# A minibinder against a NusG-like N-terminal domain-containing protein

Target, from Hyphomicrobiales: MMAIDVKRLNEADAINLDRCYAASDRQIAANRRQQALLAAAGEDGIERRWAIIKVAPRRENDVDKSMSSALIEHWLPLRRADKTIGGRRRATEGEGVWILAWPGYLFVHVADTPAAWAGIASIKHVVSVLGVEGRPFFLTDKIMLKIKAELATLKEVPCNAGMMFRKGEHVRVASGPFASFPGAVTELGAGSHEGRAKVEVMIFGRVVPVELDLAQLAKRE

Starting binder, 64 residues: MNEAMLTMLRILIEEDLDLAEALMEQFGDPIERDAEQDDDGDGEGAAAYQEFLDLREELRERRR

In silico complex, binder last:
Amino acid sequence: MMAIDVKRLNEADAINLDRCYAASDRQIAANRRQQALLAAAGEDGIERRWAIIKVAPRRENDVDKSMSSALIEHWLPLRRADKTIGGRRRATEGEGVWILAWPGYLFVHVADTPAAWAGIASIKHVVSVLGVEGRPFFLTDKIMLKIKAELATLKEVPCNAGMMFRKGEHVRVASGPFASFPGAVTELGAGSHEGRAKVEVMIFGRVVPVELDLAQLAKRE
Amino acid sequence: MNEAMLTMLRILIEEDLDLAEALMEQFGDPIERDAEQDDDGDGEGAAAYQEFLDLREELRERRR
């Protein structure tokens, strides 16, 4: 069930547009988007509350950046991960790996108004807000602190460093028939191909596109 | 991953039953799949699934 009533927002917008004189449609649309983003950032003075949103898989960092750019207070939960046992790369002191604690989820601190939620919904890759019967679940500051504290106490998980690769990242093949060759990630797998990547491997001056497990890749030194 | 999911559920079952239930609906399948694929012999996936079931039963008891 969608937490935001899109029909209600559309009806309000239609009424406003019908009553405007011949002002530029460009100016009206820009003003509404800007006002929605400002409302999501808390510029209207209404008390902000924490909520959880679902985001498109593997797009959590993109949404994180978009929220930061819009000055929307938010939290993308991360936890520490270690290299696999016998790893091909050694972590130096202070070079721990951070992975998503709850993939597909992000916390936002926003006012509970239709304008603020329209701003949140306007951000690419936001799927929905966790809620019931059109009302978001809200978390108190006490609960948020408890979640953050408990997440910080979790042991580091074994992590294949390859699971944190990005499109366009330069890599080295660590195992398999292409081991030791450099390459660049061109695509990350989704769905049934999750945990795999398409890599353009450089072999003696030639670029060869191959699909590899993330476990077969290592960060370029 | 299962540990982080269970941590959130343990907190929320004490604080917000509606949210806990909604997240149990989201987390149940991944935790169950991990338990079904746990052939290492340490039983960590099976133990995580058992804790999830215990939390779900606790939630149901609290709603009565």
């Amino acid at each position: 069930m969608m937490a935001i009533d899109v029909k209600r927002l559309n009806e309000a917008d239609a009424i406003n547009l019908d009553r405007c004189y011949a002002a530029s449609d460009r100016q009206i649309a820009a003003n509404r988007r800007q006002q929605a983003l400002l409302a999501a950032a808390g510029e209207d003075g209404i008390e902000r509350r924490w909520a959880i949103i679902k985001v498109a898989p593997r797009r959590e960092n993109d949404v994180d950046k978009s929220m930061s750019s819009a000055l929307i207070e938010h939290w993308l939960p991360l936890r520490r991960a270690d290299k696999t046992i016998g790893g091909r790369r050694r972590a130096t002191e202070g070079e721990g790996v951070w992975i998503l604690a709850w993939p597909g989820y992000l916390f936002v601190h926003v006012a509970d108004t239709p304008a603020a939620w329209a701003g949140i919904a306007s951000i690419k890759h936001v799927v929905s807000v966790l809620g019931v019967e059109g009302r978001p679940f809200f978390l108190t500051d006490k609960i948020m602190l408890k979640i953050k504290a408990e997440l910080a106490t979790l042991k580091e998980v074994p992590c294949n460093a390859g699971m944190m690769f990005r499109k366009g990242e330069h890599v080295r093949v660590a195992s398999g028939p292409f081991a030791s060759f450099p390459g660049a990630v061109t695509e990350l797998g989704a769905g049934s191909h999750e945990g795999r990547a398409k890599v353009e491997v450089m072999i003696f001056g030639r670029v060869v596109p191959v699909e590899l497990d993330l476990a077969q890749l290592a960060k370029r030194e | 991953m299962n540990e982080a999911m269970l941590t959130m559920l343990r907190i929320l079952i004490e604080e917000d039953l509606d949210l806990a239930e909604a997240l149990m609906e989201q987390f149940g399948d991944p935790i169950e799949r991990d338990a079904e694929q746990d052939d290492d012999g340490d039983g960590e996936g099976a133990a995580a699934y058992q804790e999830f079931l215990d939390l779900r039963e606790e939630l149901r008891e609290r709603r009565r």

The site combined a helical stretch of the target (K142, I143, K146, I147, E150, L151) with strand residues such as K54, R79 and Y105 and loop residues such as W102, L130 and F137. In the starting design, binder helix 1 ran from the target's W102 along that helical stretch, while helix 2 lay against F137, Y105 and K54.

All structures and outcomes here were computed, not measured, with the effect of each substitution inferred from how a prediction rated the interface. Each mutant was built on the best design so far, called the working design, and compared with it.

## Helix 1 against the target's helical face

With T7M, the modelled interface improved. The binder's T7 had touched only the target's E150, whereas methionine also reached W102, L151 and L154. A long, flexible, nonpolar side chain probably suited this hydrophobic patch better than a short, polar one. M7 was carried forward.

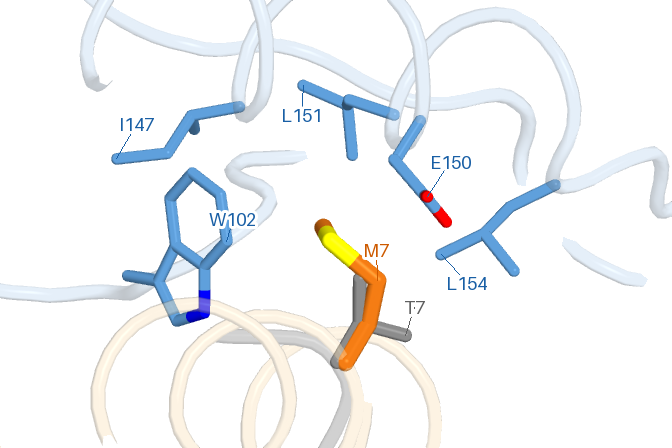
T7M beside the target's W102, I147, E150, L151 and L154, with the old side chain gray, the new one orange and target residues blue. Only one of the repeated predictions is pictured each time, with dashes for its possible hydrogen bonds; the text goes by what most predictions agree on, which may be fewer bonds.

The pair I11E and F27H gave a far poorer predicted binder and was dropped. In helix 1, I11 had packed against the target's K146, I147 and E150, and in helix 2, F27 had rested on W102 and Y105. The mutant could not be placed reliably on the target, so its contacts were unknown. Glutamate may have put a charge against nonpolar I147 and acidic E150, and histidine made another contact more polar, but neither could be blamed alone.

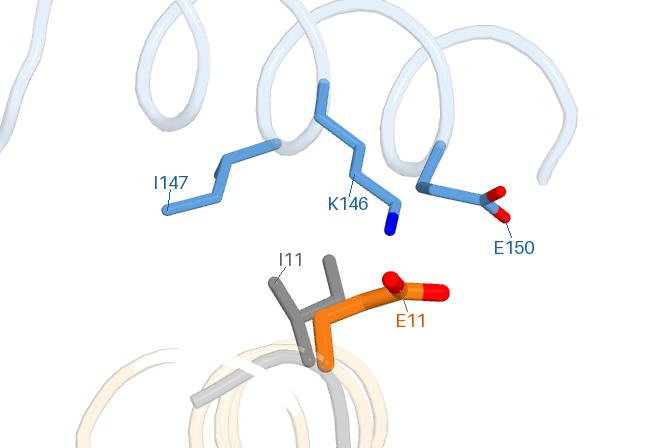
I11E with the target's K146, I147 and E150.

## Helix 2 along F137 and K54

The mutant carrying L19V and Q26E was predicted to bind better. The binder's Q26 had hydrogen-bonded to the target's K54 and Y105. Glutamate kept the bond to Y105, formed a salt bridge with K54 and added packing on L130. The smaller V19 stayed on F137 but no longer reached L139.

Elsewhere, the binder's L12 met I143 and L23 met F137, while M8 left F107, D18 left F137 and F27 left W102. The new charge pair was a plausible source of the gain, although the substitutions were not tested separately. Both entered the working design.

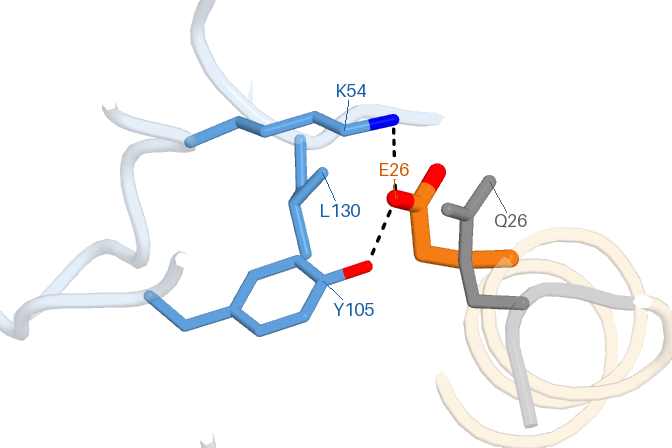
Q26E with the target's K54, Y105 and L130.

Combining M7A with L23M left the modelled interface about as good as before. Alanine at binder position 7 gave up the target's W102 and L151 and touched only E150. In helix 2, M23 kept F137 and extended to L130, and F27 regained W102. These gains may have offset the loss, or the long side chain at position 7 may have mattered less in this background. Neither substitution was kept.

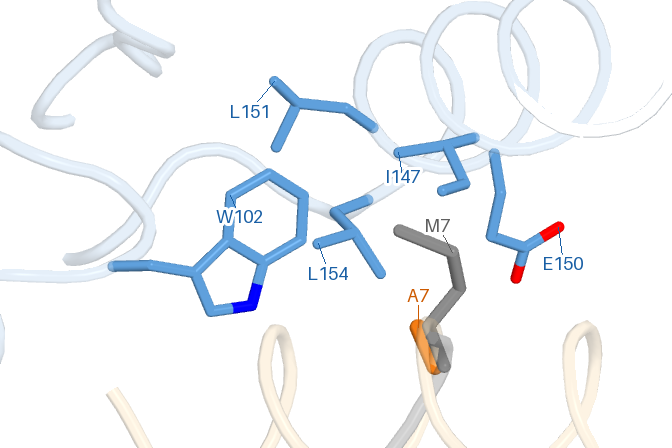
M7A with the target's W102, I147, E150, L151 and L154.

E26W together with F27V scored level with the working design. Tryptophan gave up the salt bridge and hydrogen bond of E26 but spread across the target's I53, K54, Y105, S128, V129 and L130. Valine still touched Y105, as F27 had. Broad packing may have stood in for the polar contacts, though other binder contacts also rearranged, including those on F137. E26 and F27 stayed.

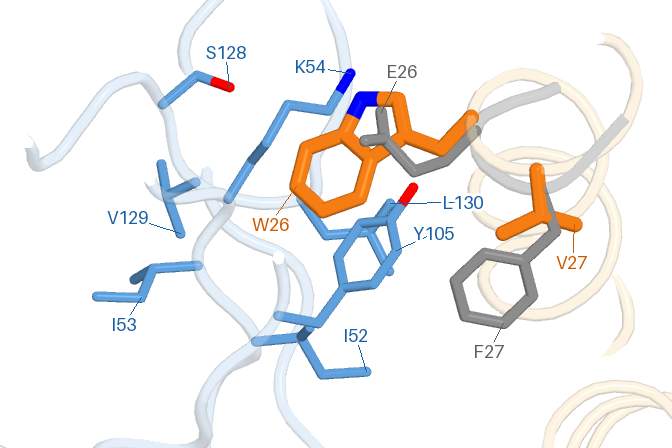
E26W and F27V, with the old binder laid onto the new pose, beside the target's I52, I53, K54, Y105, S128, V129 and L130.

## The W102 loop and the binder's periphery

A4P with P30T scored above the working design. Near the start of helix 1, A4 had packed on the target's A101 and W102 and made a backbone hydrogen bond to W102. Proline preserved all of this and also reached R79 and L154. It is often well tolerated in a helix's first turn, where its missing amide hydrogen costs little.

Binder position 30 had no lasting target contact as either residue, so the added packing at P4 was the more visible explanation, although an effect of T30 on helix 2 could not be excluded. The gain came even though the binder's E3 lost its salt bridge to R79 and M5 lost contact with W102. Both substitutions were adopted.

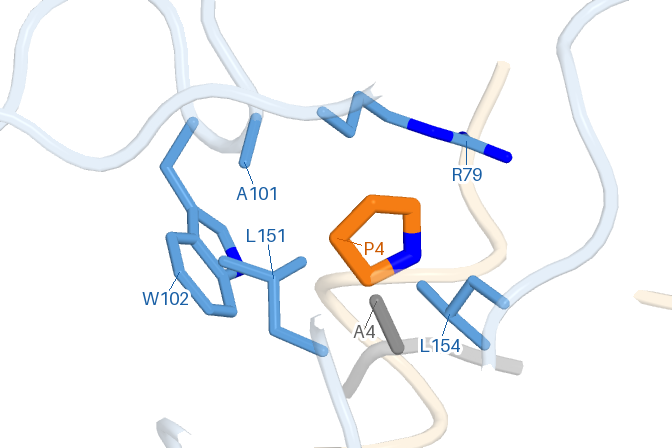
A4P with the target's R79, A101, W102, L151 and L154.

With M8F and L23N, the modelled interface deteriorated sharply, and the pair was discarded. The binder's M8 had packed on the target's W102, and phenylalanine kept that contact while adding I52. Asparagine at position 23 lost leucine's packing on F137 and only grazed L130. A polar amide may have been ill suited to that nonpolar surface, or the rigid ring at position 8 may have fitted badly despite its extra contact.

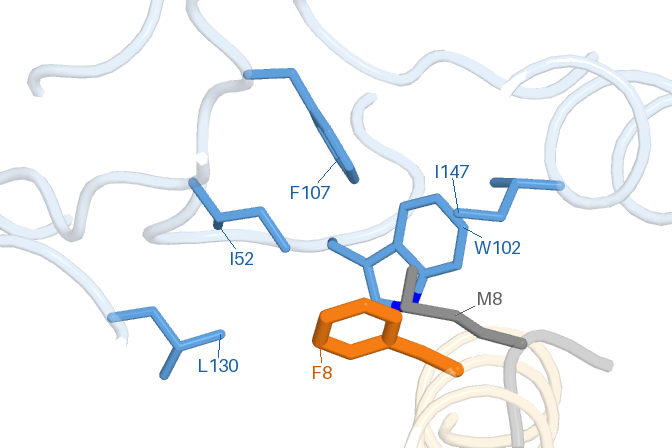
M8F with the target's I52, W102, F107, L130 and I147.

D38E made no appreciable difference to predicted binding and was not retained. Neither acid at this binder loop position held a steady contact with the target, so the extra methylene had little to act on.

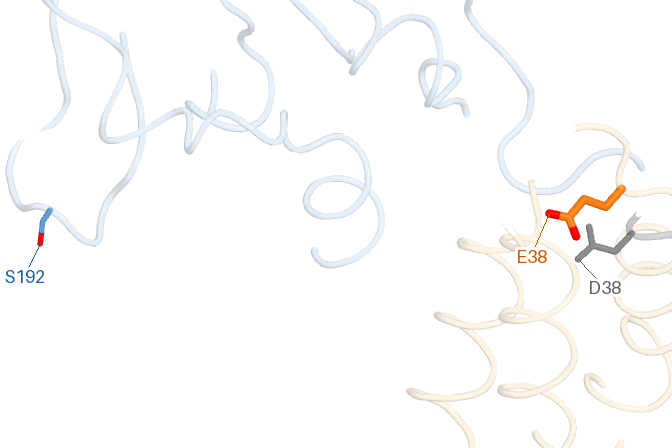
D38E with the target's S192.

## Charged contacts at K54, K142 and K146

The E26R mutant was predicted to bind worse. Arginine kept the packing on the target's L130 but lost the contacts with Y105 and replaced the salt bridge with a positive charge close to K54. Helix 1 changed too: P4 and M7 both came off W102, although M5 gained it, M8 reached I147 and E3 paired with R79 again. Repulsion from K54 was the likely trigger, since uncharged tryptophan had been tolerated here in a double mutant. E26 was retained.

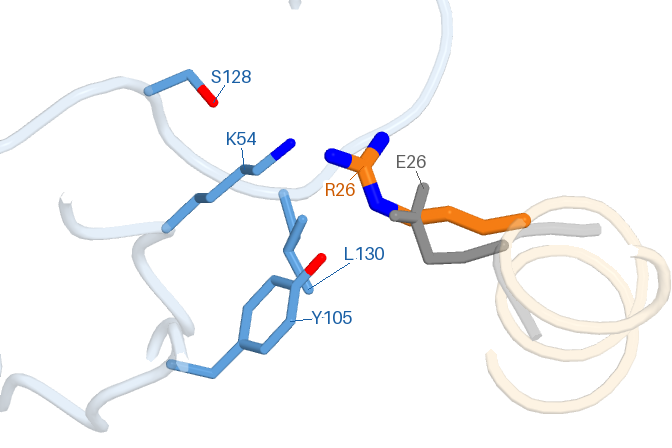
E26R with the target's K54, Y105, S128 and L130.

Shortening two acids at once, through E15D and E26D, produced a poorer predicted binder. In helix 1, E15 had formed salt bridges with the target's K142 and K146, while D15 kept only the one to K146, along with the packing on I143. D26 still paired with K54 and hydrogen-bonded to Y105 but no longer touched L130.

The binder also shifted on the target, with L12 leaving I143, L23 leaving F137 and F27 leaving Y105, though some contacts formed elsewhere. The shorter side chains may have held their charge pairs at the expense of nearby packing. The working design kept both glutamates.

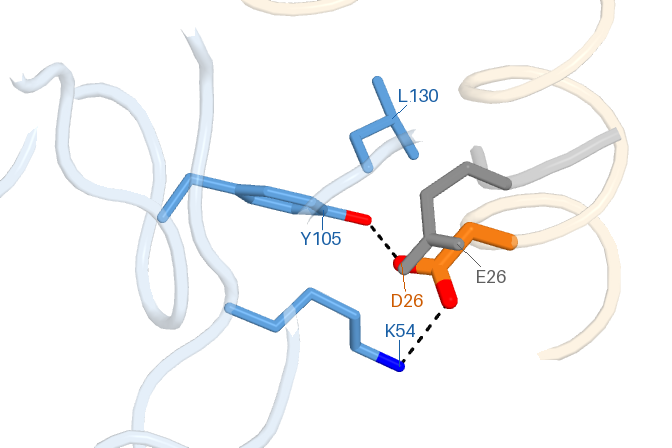
E26D with the target's K54, Y105 and L130.

## The rim of the interface

Q37A scored about the same as the working design and was set aside. This helix 2 position made no persistent target contact as glutamine or as alanine.

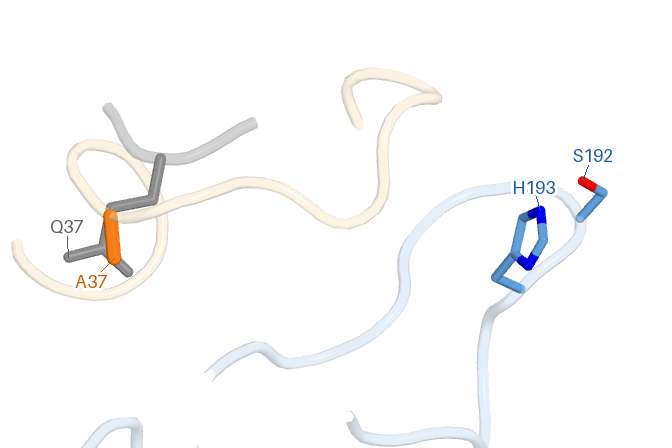
Q37A with the target's S192 and H193.

Predicted binding was also essentially unchanged by D18E. The binder's D18 had only brushed the target's V132, and the longer glutamate packed against it. That peripheral contact apparently added little, and D18 remained.

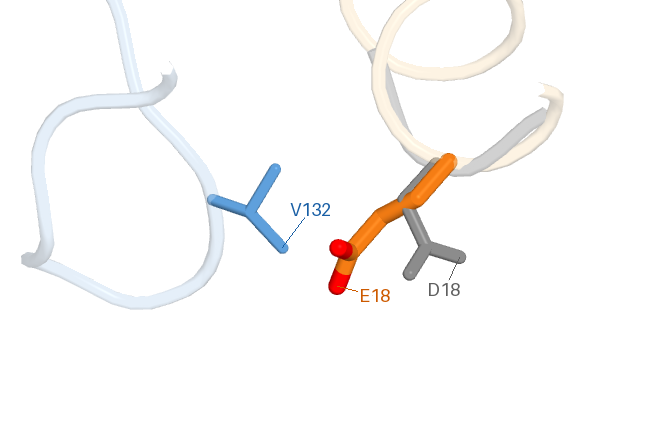
D18E with the target's V132.

E15D on its own was predicted to bind about as well as the working design. Aspartate stayed on the target's I143 but made neither lysine salt bridge. Meanwhile, the binder's M8 reached F107, and I11 took over from L12 on I143. The bridges thus appeared dispensable, which suggested that the earlier decline came from E26D or from the two shortenings combined. The substitution was not carried forward.

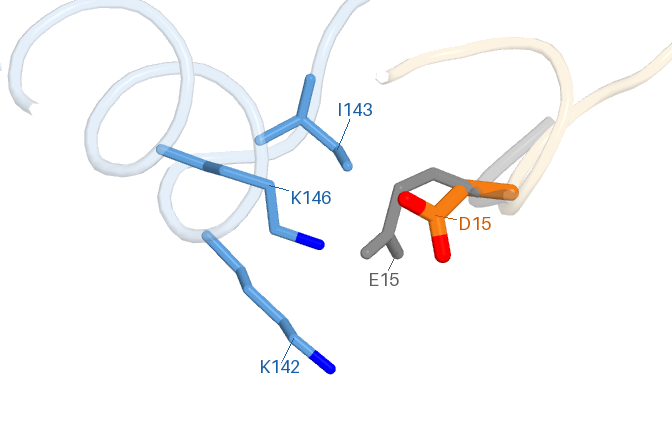
E15D with the target's K142, I143 and K146.

Pairing D18E with Q37A again left the modelled interface on a par with the working design. E18 packed on the target's V132 and A37 had no stable partner, just as in the single mutants. The pair was not adopted.

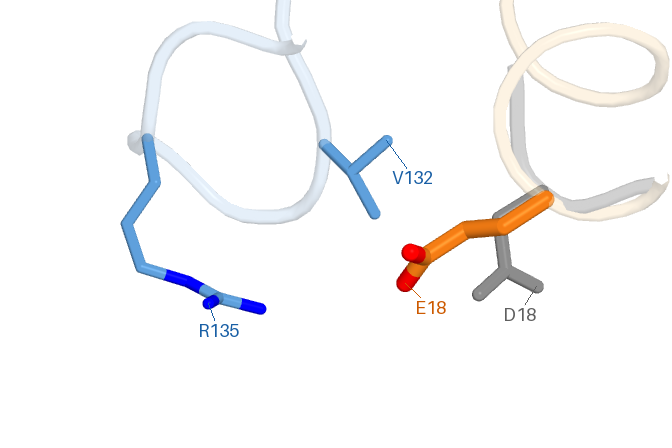
D18E with the target's V132 and R135.

The mutant with L23M and Q37A scored neither clearly above nor clearly below the working design. Methionine kept leucine's contact with the target's F137 and added I52 and L130, while A37 remained unengaged. The binder's E3 also recovered its salt bridge with R79, and E15 packed on K142. The contacts did not explain why these additions brought no gain, and L23 stayed.

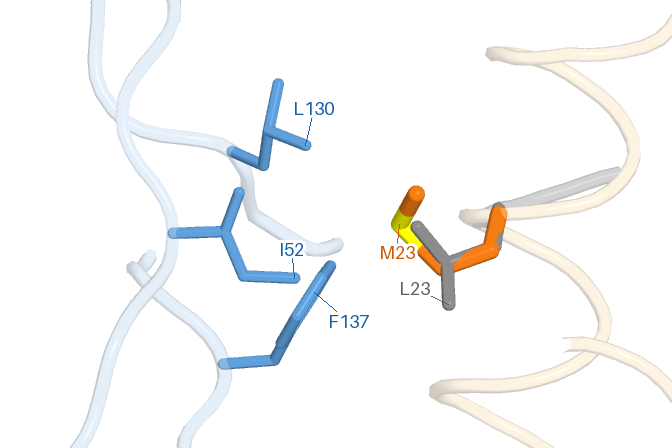
L23M with the target's I52, L130 and F137.

M1I had no clear effect on predicted binding and was not kept. Both side chains at the binder's N-terminus only skimmed the target's R79, and new contacts from M5 to W102 and from M8 to F107 brought no evident benefit.

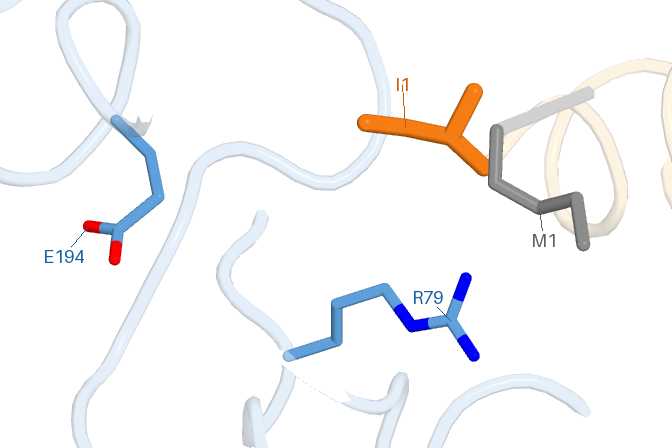
M1I with the target's R79 and E194.

## The resulting complex

The best design overall carried A4P, T7M, L19V, Q26E and P30T. It scored far above the starting binder, and its interface was predicted with confidence.

Final binder: MNEPMLMMLRILIEEDLDVAEALMEEFGDTIERDAEQDDDGDGEGAAAYQEFLDLREELRERRR

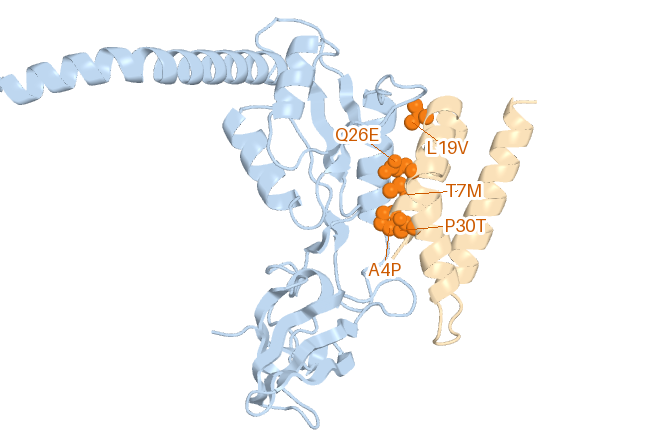
The whole final complex, with the target pale blue, the binder pale orange and the side chains that differ from the start as orange spheres.

## What the target wants from a binder

On helix 1, the predictions favored nonpolar packing around the target's W102 and along I143, I147 and L151. This came from proline at binder position 4, with its backbone hydrogen bond to W102, methionines at 7 and 8, isoleucine at 11 and leucine at 12. Methionine scored above threonine at 7, although alanine was tolerated alongside L23M.

On helix 2, they favored nonpolar residues at 19, 22 and 23 against F137, with leucine or methionine serving at 23, and a hydrophobic residue at 27 against Y105. Glutamate at 26 had both the charge for K54 and the reach for L130, while tryptophan paired with V27 did about as well. The salt bridges at 15 mattered less than they looked, and the substitutions tried at 1, 18, 37 and 38 changed little.

The predictions disfavored a positive charge facing K54 and the shortening of both interface glutamates, 15 and 26, together. The largest predicted losses came from I11E with F27H and from M8F with L23N. Although no single substitution was isolated in either pair, both put a polar side chain where a hydrophobic one had packed on the target.